Client: What is the target, and how does the starting design sit on it?

The target is a PRC-barrel domain-containing protein from the Asgard group, possibly one domain of it: MSKVTPDMLKNKEVFDSTGVKVGKIHDVVREQYKRISADFLEVQLIKRVNLGPKIIVKVRTRDAELMEDGSVKVKFTKDELKTMLKEQELQKHPPTI

The starting design is an 86-residue minibinder: MKREISKSEVEKLLSPKKLKKLEKFFKEAKKIAKKLGVSVGDYIEFEKNGKRYRLEARLNWYLSADGKGGPVLEPSFTLEEIPKNQ

Here is the predicted structure of the unmutated complex.
Amino acid sequence: MSKVTPDMLKNKEVFDSTGVKVGKIHDVVREQYKRISADFLEVQLIKRVNLGPKIIVKVRTRDAELMEDGSVKVKFTKDELKTMLKEQELQKHPPTI
Amino acid sequence: MKREISKSEVEKLLSPKKLKKLEKFFKEAKKIAKKLGVSVGDYIEFEKNGKRYRLEARLNWYLSADGKGGPVLEPSFTLEEIPKNQ
């Protein structure tokens, strides 16, 4: 009863630490390295134009909470989430300058 | 064939020595998981009734609807029978 499954979280609205709506849950993923894994919420950020690829930032499950209305609050501000996004993109494929 | 089993099932399958090893794992795993914000797992292999098994014990972060709605650490157990061919 207490454990929330990935299907239950998909498409739930996401708010930043200050209460600003920043997007929705796209998926819940696990990244495993040997005996250790990190569990993430994939937060799909709001785009001004609904065209092109989805903008996804990963937030650790530990850094989020489920609110009474069923939405998700993360412990980062919108600006911090944008910084995290840039860092996550660099880690995947560092650019050549 | 992997399946999730309960803690009570694990307590019926493992020897007292292996249960003590499991207890030590969860104590260490709780420290690591809280400090680093990660989930932690380990494997225990054993034989019972002529069959071989691998038990994965994990301590995982989940969101919880109970209480505060925040993240919780919960154990999980997955059992796999390992074929034993002669």
């Amino acid at each position: 009863m207490s454990k929330v499954t990935p299907d239950m979280l998909k498409n739930k609205e996401v708010f930043d630490s200050t209460g600003v709506k920043v997007g929705k849950i796209h998926d819940v993923v696990r990244e495993q390295y040997k005996r250790i894994s990190a569990d993430f919420l994939e937060v799909q950020l709001i785009k001004r134009v609904n065209l092109g690829p989805k903008i996804i930032v990963k937030v650790r499950t530990r850094d989020a909470e489920l609110m009474e209305d069923g939405s998700v609050k993360v412990k980062f501000t919108k600006d911090e989430l944008k910084t995290m996004l840039k860092e996550q993109e660099l880690q995947k494929h560092p650019p050549t300058i | 064939m992997k399946r999730e089993i309960s803690k009570s099932e694990v307590e019926k399958l493992l020897s007292p020595k292996k249960l003590k090893k499991l207890e030590k794992f969860f104590k260490e795993a709780k420290k690591i998981a809280k400090k680093l914000g990660v989930s932690v797992g380990d494997y225990i292999e054993f034989e019972k009734n002529g069959k071989r098994y691998r038990l994965e014990a994990r301590l995982n972060w989940y969101l919880s609807a109970d209480g505060k709605g925040g993240p919780v650490l919960e154990p999980s157990f997955t059992l796999e029978e390992i074929p034993k061919n002669q």

Consultant: All structures and binding outcomes here come from computation, not measurement. The binder's first strand pairs through Ser39 and Gly41 with target Ser37 and Arg35, while the end of its second helix offers backbone hydrogen bonds to target Arg60 and Arg62. A binder loop runs along the target's N-terminus, setting Leu63 against target Leu9, Thr61 and Ala64.

Client: The first step is Phe25→Asn/Ser39→Asn, in the second helix and first strand. How does it fare?

Consultant: It is predicted to be neutral. Asn39 keeps the strand pairing and adds a hydrogen bond to target Ser37. However, position 25 loses its faint contact with target Arg35, and binder Asp42 and Trp61 no longer rest against target Arg35 and Arg62. Gains and losses may cancel. The starting design remains the parent sequence, the best so far, on which each step builds.

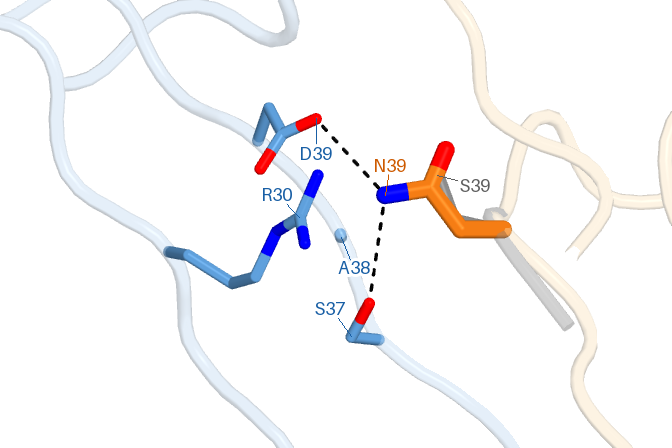
Ser39→Asn with target Arg30, Ser37, Ala38 and Asp39, showing the old side chain in gray, the new in orange and target residues in blue. Dashes in these pictures mark polar contacts in a single prediction; the description keeps to bonds found in a majority of the models.

Client: What about Ser39→Leu?

Consultant: This is predicted to weaken binding and is dropped. Serine hydrogen-bonds to target Asp39, which leucine's side chain cannot do. No reliable pose emerges, so a mismatch with this polar patch is only an inference.

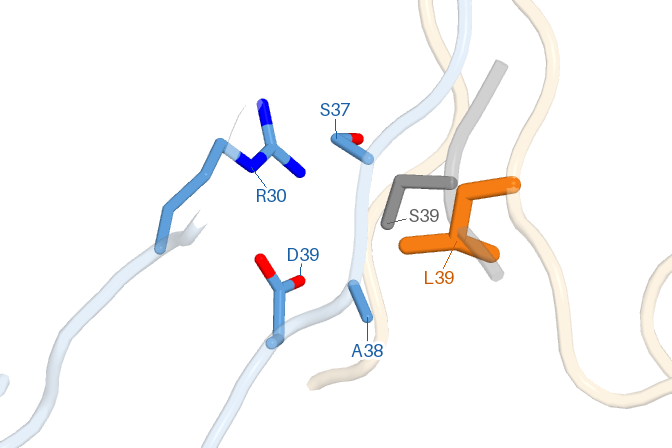
Ser39→Leu with target Arg30, Ser37, Ala38 and Asp39.

Client: And Asp66→Glu, in the loop?

Consultant: The score is essentially unchanged, so Asp66 stays. The longer acid still lies against target Ser2 and now hydrogen-bonds to it, but binder Asp42 loses its close fit with target Arg35.

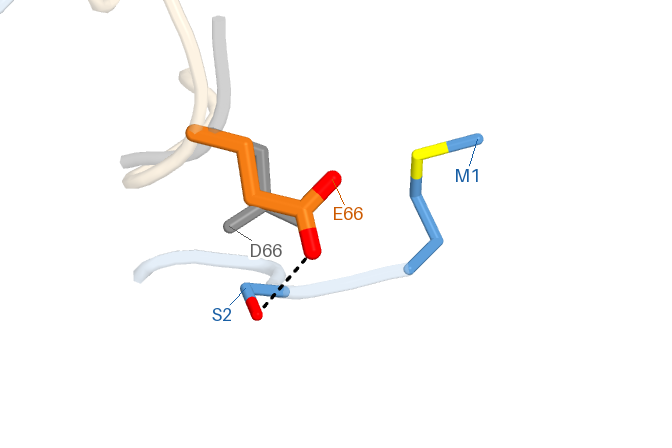
Asp66→Glu with target Met1 and Ser2.

Client: What does Trp61→Tyr do in the second strand?

Consultant: It is predicted to strengthen binding and enters the parent sequence. Either ring lies against target Arg62, so the differences are elsewhere. Binder Leu36 gains a backbone hydrogen bond to that arginine, and Leu63 and Ala65 settle against target Val4 and Ser2. Binder Ser39, Gly69 and Pro71 lose contacts with target Asp39, Leu66 and Arg62, respectively. The smaller ring may let its neighbours seat better.

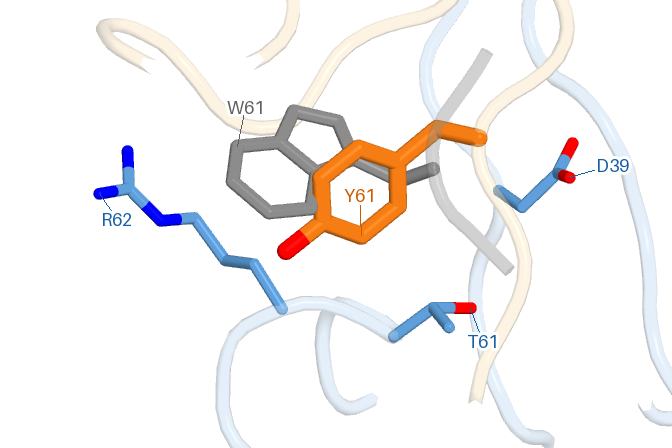
Trp61→Tyr with target Asp39, Thr61 and Arg62.

Client: How about Val40→Ala, in the first strand?

Consultant: The prediction is neutral, and Val40 stays. Valine only grazes target Arg35, and alanine grazes Arg35 and Ile36, so this side chain seems to contribute little.

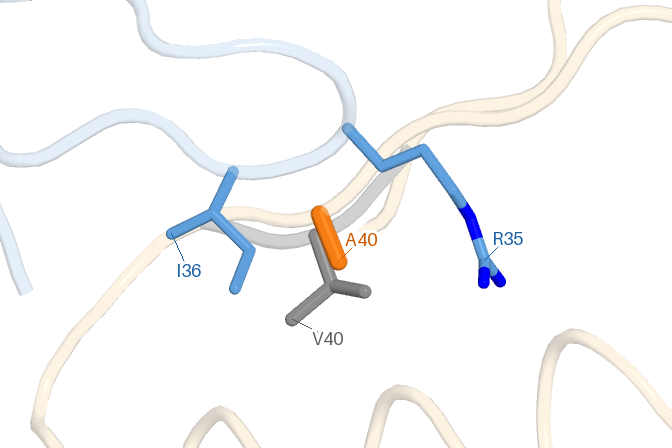
Val40→Ala with target Arg35 and Ile36.

Client: And Val72→Gln, in the third strand?

Consultant: That design is predicted to bind worse and is set aside. Valine nestles against target Met1 and Lys3, whereas the glutamine version has no dependable pose. A compact nonpolar group probably suits their long carbon chains better.

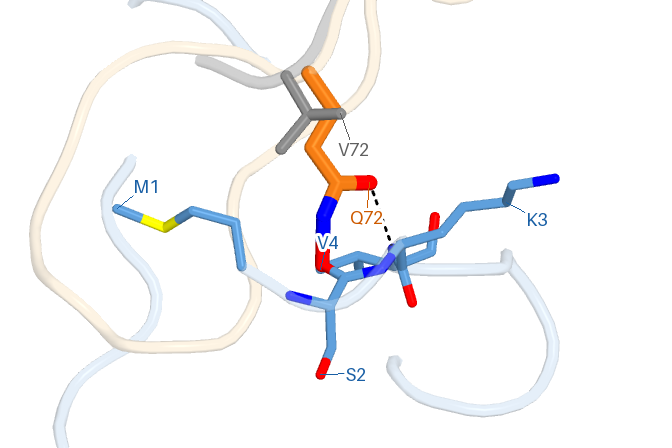
Val72→Gln with target Met1, Ser2, Lys3 and Val4.

Client: What happens with Gly69→Phe, in the loop?

Consultant: Predicted binding is about the same. Glycine has no lasting target contact in this parent sequence. The ring reaches target Met1, but that brings no evident benefit, and Gly69 stays.

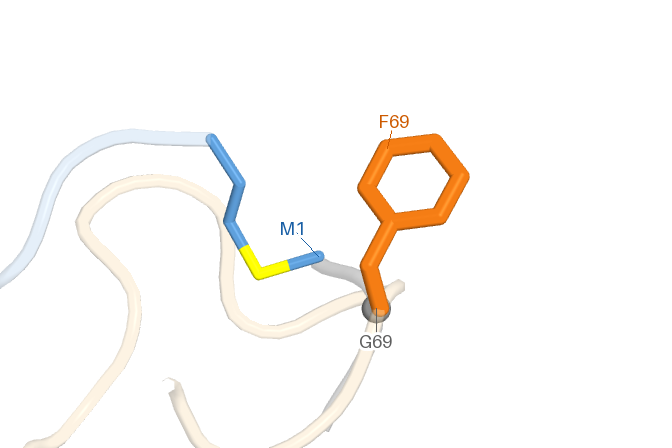
Gly69→Phe with target Met1.

Client: What of Tyr62→Glu, in the second strand?

Consultant: It is predicted to be deleterious, so Tyr62 is retained. The ring lies along target Lys3. An acid might seem a natural partner for lysine, yet the complex cannot be modelled with confidence, suggesting that the ring's broad surface matters more than charge here.

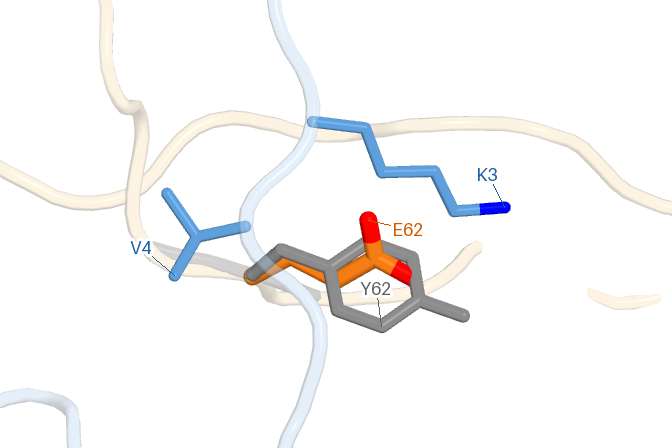
Tyr62→Glu with target Lys3 and Val4.

Client: And Gly69→Trp?

Consultant: It is inferior by the score and is discarded. Glycine has no steady contact to lose, and tryptophan gives no trustworthy pose to inspect. Since phenylalanine is tolerated, the larger ring may exceed the available room.

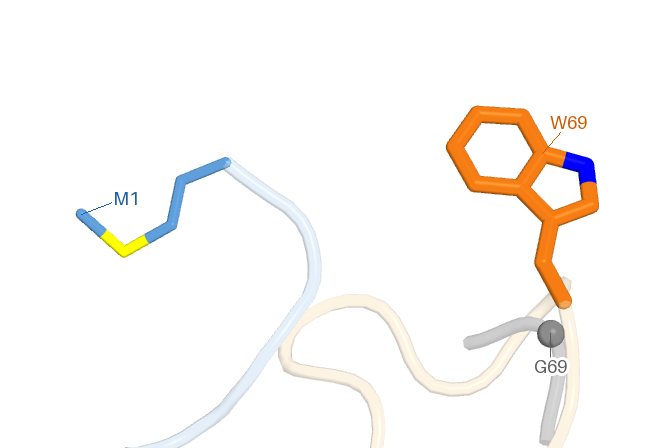
Gly69→Trp with target Met1.

Client: How does the loop take Ser64→Asn/Asp66→Lys?

Consultant: The pair is predicted to be beneficial, and both edits join the parent sequence. Position 64 trades contact with target Met1 for glancing contacts with Ser2, Val4 and Leu66. Position 66 goes from brushing target Met1 to having no steady partner. These contacts do not explain the gain, and neither edit can be credited alone.

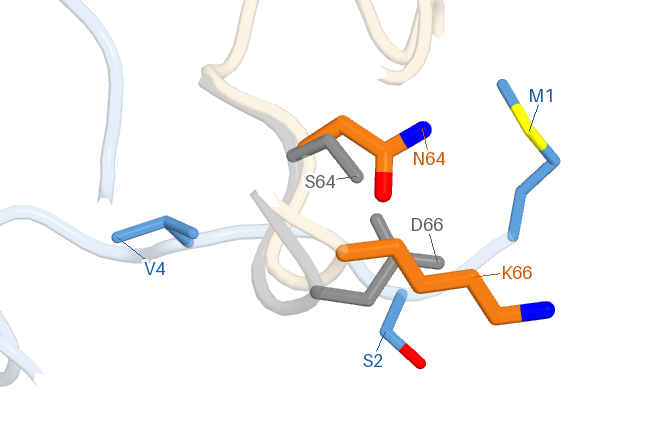
Ser64→Asn/Asp66→Lys with target Met1, Ser2 and Val4.

Client: What about Leu63→Met, in the same loop?

Consultant: The design is predicted to bind better, and Met63 is carried forward. Leucine touches target Val4, Leu9 and Thr61; methionine also reaches Ala64, Glu65 and Leu66. Its flexible, unbranched chain plausibly fits this largely nonpolar pocket more fully.

The loop also changes partners. Backbone bonds from binder positions 63 and 65 to target Val4 and Ser2 disappear. Binder Asn64 now hydrogen-bonds to target Glu65 and pairs backbones with Leu66, while binder Lys66 leans on that glutamate. Elsewhere, binder Asp42 loses its salt bridge to target Arg35.

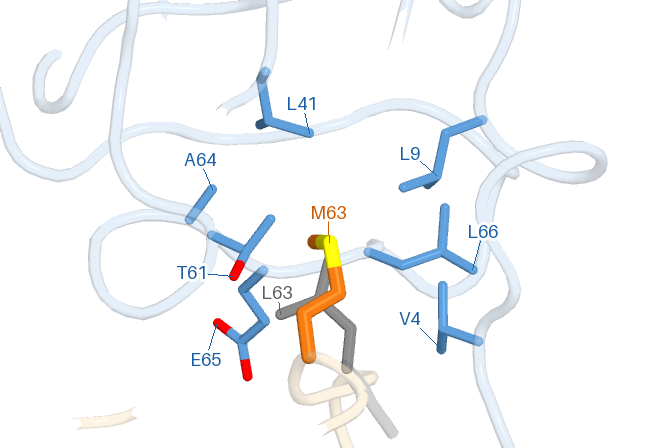
Leu63→Met with target Val4, Leu9, Leu41, Thr61, Ala64, Glu65 and Leu66.

Client: And Leu36→Phe, in the second helix?

Consultant: It is predicted to be neutral, so Leu36 stays. Both residues bond to target Arg60 and Arg62 through the backbone, which needs no particular side chain. Binder Asp42 regains its salt bridge to target Arg35, without a clear change in outcome.

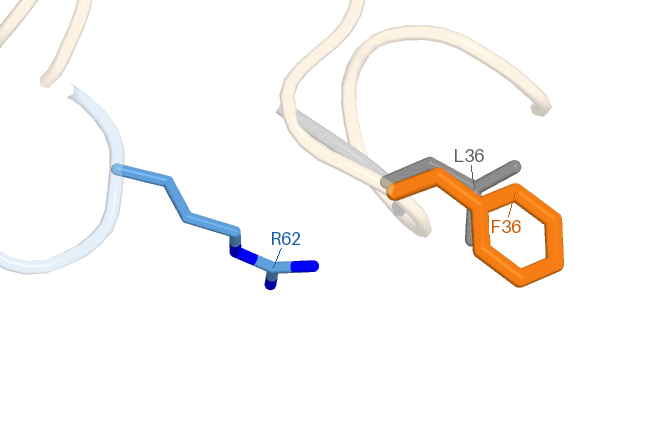
Leu36→Phe with target Arg62.

Client: What does Glu74→Arg do in the third strand?

Consultant: This step is predicted to weaken binding and is not kept. Glutamate lies against target Lys3 and forms a salt bridge with it; arginine instead hydrogen-bonds to target Ser2. Binder Val72 also loses target Lys3, and binder Lys68 loses target Met1. Replacing an attractive charge pair with like charges is the likely cost.

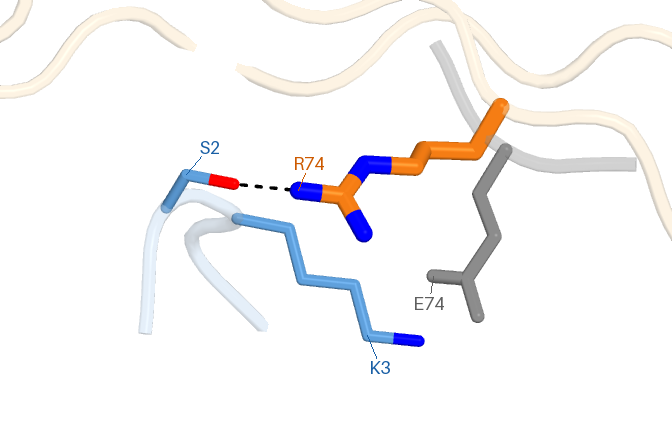
Glu74→Arg with target Ser2 and Lys3.

Client: How about Ser39→Asn on its own?

Consultant: It is superior by the score and becomes part of the parent sequence. Serine here makes only the backbone pairing with target Ser37. Asparagine keeps that and adds hydrogen bonds to target Ser37, including its backbone, and to Asp39. An amide can both donate and accept, which probably outweighs binder Arg58 losing target Ser37 and binder Lys68 losing target Met1. The earlier neutral result involved Phe25→Asn and a different parent sequence, either of which could have masked a benefit.

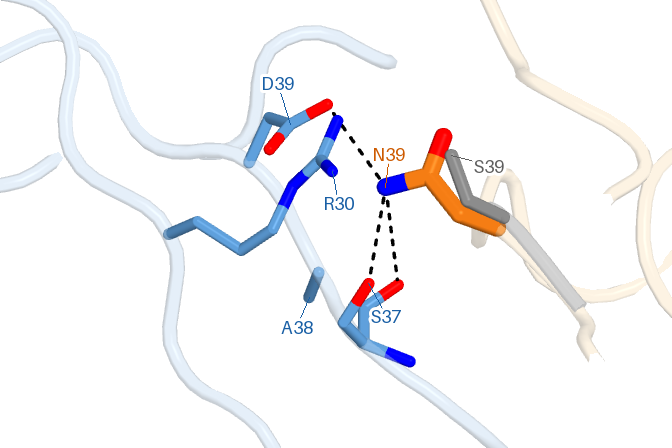
Ser39→Asn with target Arg30, Ser37, Ala38 and Asp39.

Client: And Leu36→Phe/Asp42→Gln, in the second helix and first strand?

Consultant: Together they are predicted to be deleterious, and neither is adopted. Phe36 preserves the backbone bonds. Asp42 has a salt bridge to target Arg35 in this parent sequence, but uncharged glutamine only skims that arginine. Since Leu36→Phe alone is neutral on the previous parent sequence, the lost charge is the likelier cause.

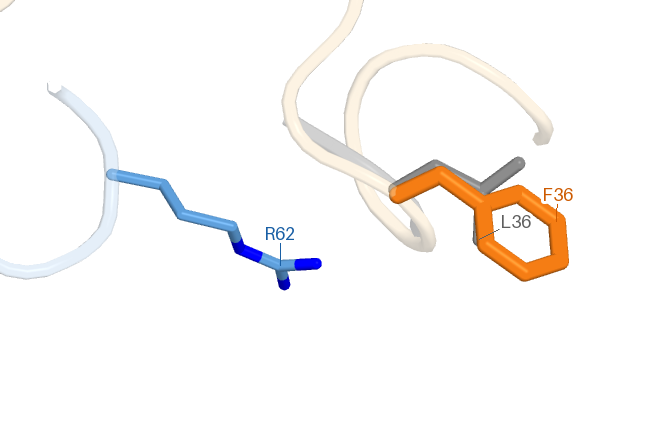
Leu36→Phe, one edit of the pair, with target Arg62.

Client: What about Leu36→Lys?

Consultant: Predicted binding hardly moves, and leucine remains. The backbone bonds to target Arg60 and Arg62 persist, with no apparent penalty for the positive side chain.

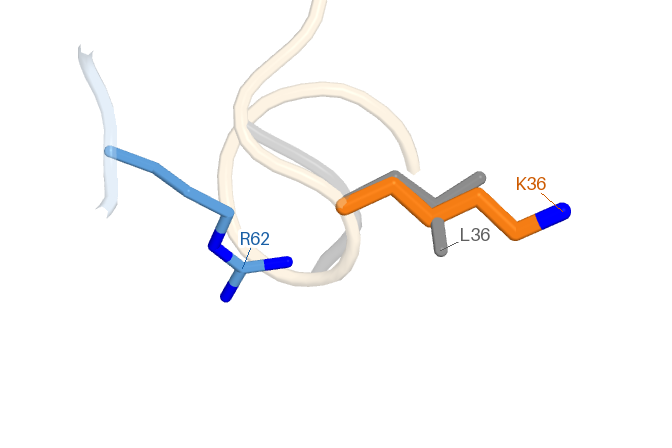
Leu36→Lys with target Arg62.

Client: How does Lys35→Ala/Asn64→Asp fare, in the second helix and the loop?

Consultant: It is predicted to be neutral, leaving the parent sequence as it is. Ala35 retains the backbone bond to target Arg62. Asp64 keeps the pairing with target Leu66, but swaps a hydrogen bond to target Glu65 for a close approach of like charges. Binder Lys66 gains a backbone bond to that glutamate and contact with target Glu68, perhaps compensating.

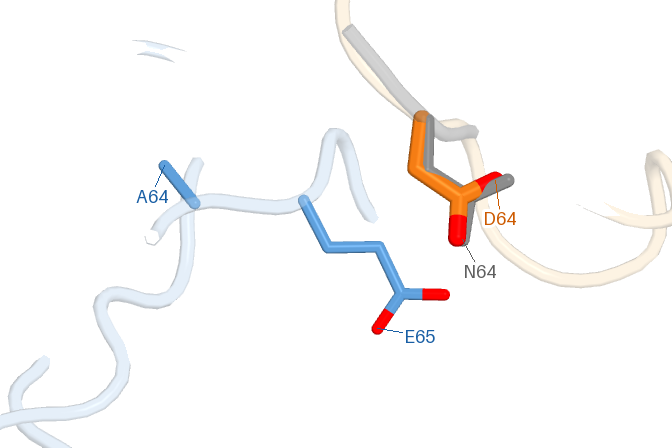
Asn64→Asp, one edit of the pair, with target Ala64 and Glu65.

Client: And Asn39→Tyr?

Consultant: It is predicted to bind far worse, so Asn39 stays. Tyrosine keeps the strand pairing and hydrogen-bonds to target Arg30 and Asp39, but gives up asparagine's extra bonds to Ser37. The binder's loop also regains its backbone bonds to target Val4 and Ser2, while Met63 loses target Leu9 and Asn64 loses its bonds to target Glu65 and Leu66. The bulky ring may shift the binder enough to unseat that loop.

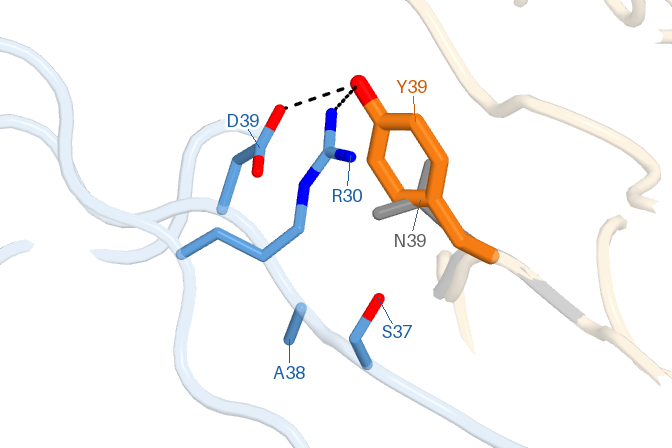
Asn39→Tyr with target Arg30, Ser37, Ala38 and Asp39.

Client: What does Leu36→Ile give?

Consultant: There is no appreciable predicted change, and Leu36 is kept. As with phenylalanine and lysine, the backbone bonds to target Arg60 and Arg62 survive.

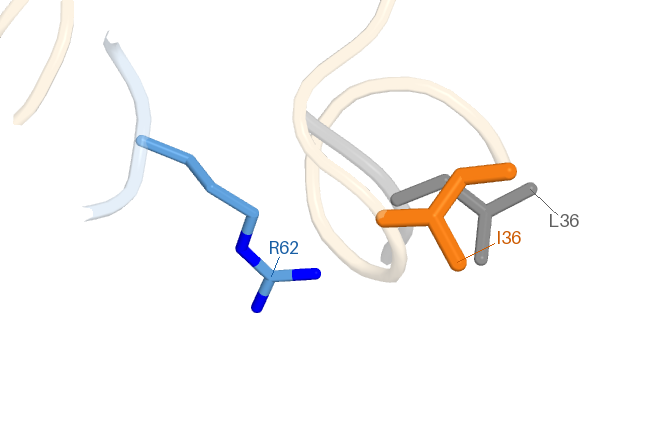
Leu36→Ile with target Arg62.

Client: Which design is best overall?

Consultant: The one carrying Ser39→Asn/Trp61→Tyr/Leu63→Met/Ser64→Asn/Asp66→Lys. It is predicted to bind far better than the starting design, with a confidently modelled interface.

Its sequence is: MKREISKSEVEKLLSPKKLKKLEKFFKEAKKIAKKLGVNVGDYIEFEKNGKRYRLEARLNYYMNAKGKGGPVLEPSFTLEEIPKNQ

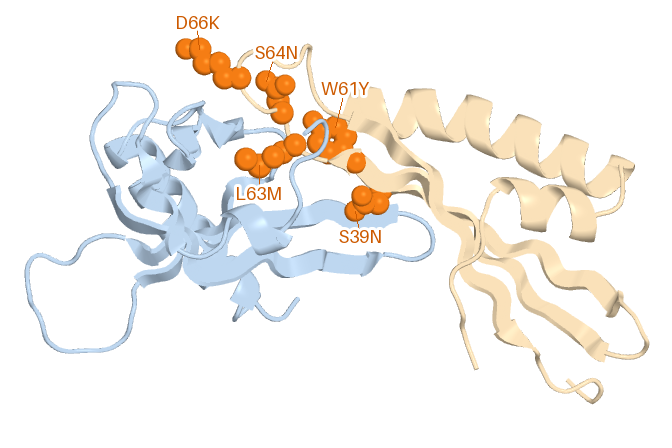
The whole final complex, with the target in pale blue, the binder in pale orange and side chains that differ from the start as orange spheres.

Client: So what does this target want from a binder?

Consultant: The predictions favor a strand paired with target Arg35 and Ser37, with a compact amide at binder position 39 bonding to target Ser37 and Asp39. They favor an acid at binder 74 for target Lys3, and probably another at 42 for target Arg35.

At binder 63, flexible nonpolar methionine is preferred for the pocket lined by target Val4, Leu9, Leu41, Thr61, Ala64 and Leu66. Beside it, binder Asn64 and Lys66, favored as a pair, lie along target Glu65 and Leu66. Tyrosine suits binder 61, against target Arg62, while binder Tyr62 and Val72 supply aromatic and nonpolar surfaces for target Lys3. Binder positions 35 to 37 meet target Arg60 and Arg62 through the backbone, and 36 accepts varied side chains.

On the binder, the predictions argue against leucine and especially tyrosine at 39, glutamate at 62, tryptophan at 69, glutamine at 72, arginine at 74 and, less certainly, removing the charge at 42.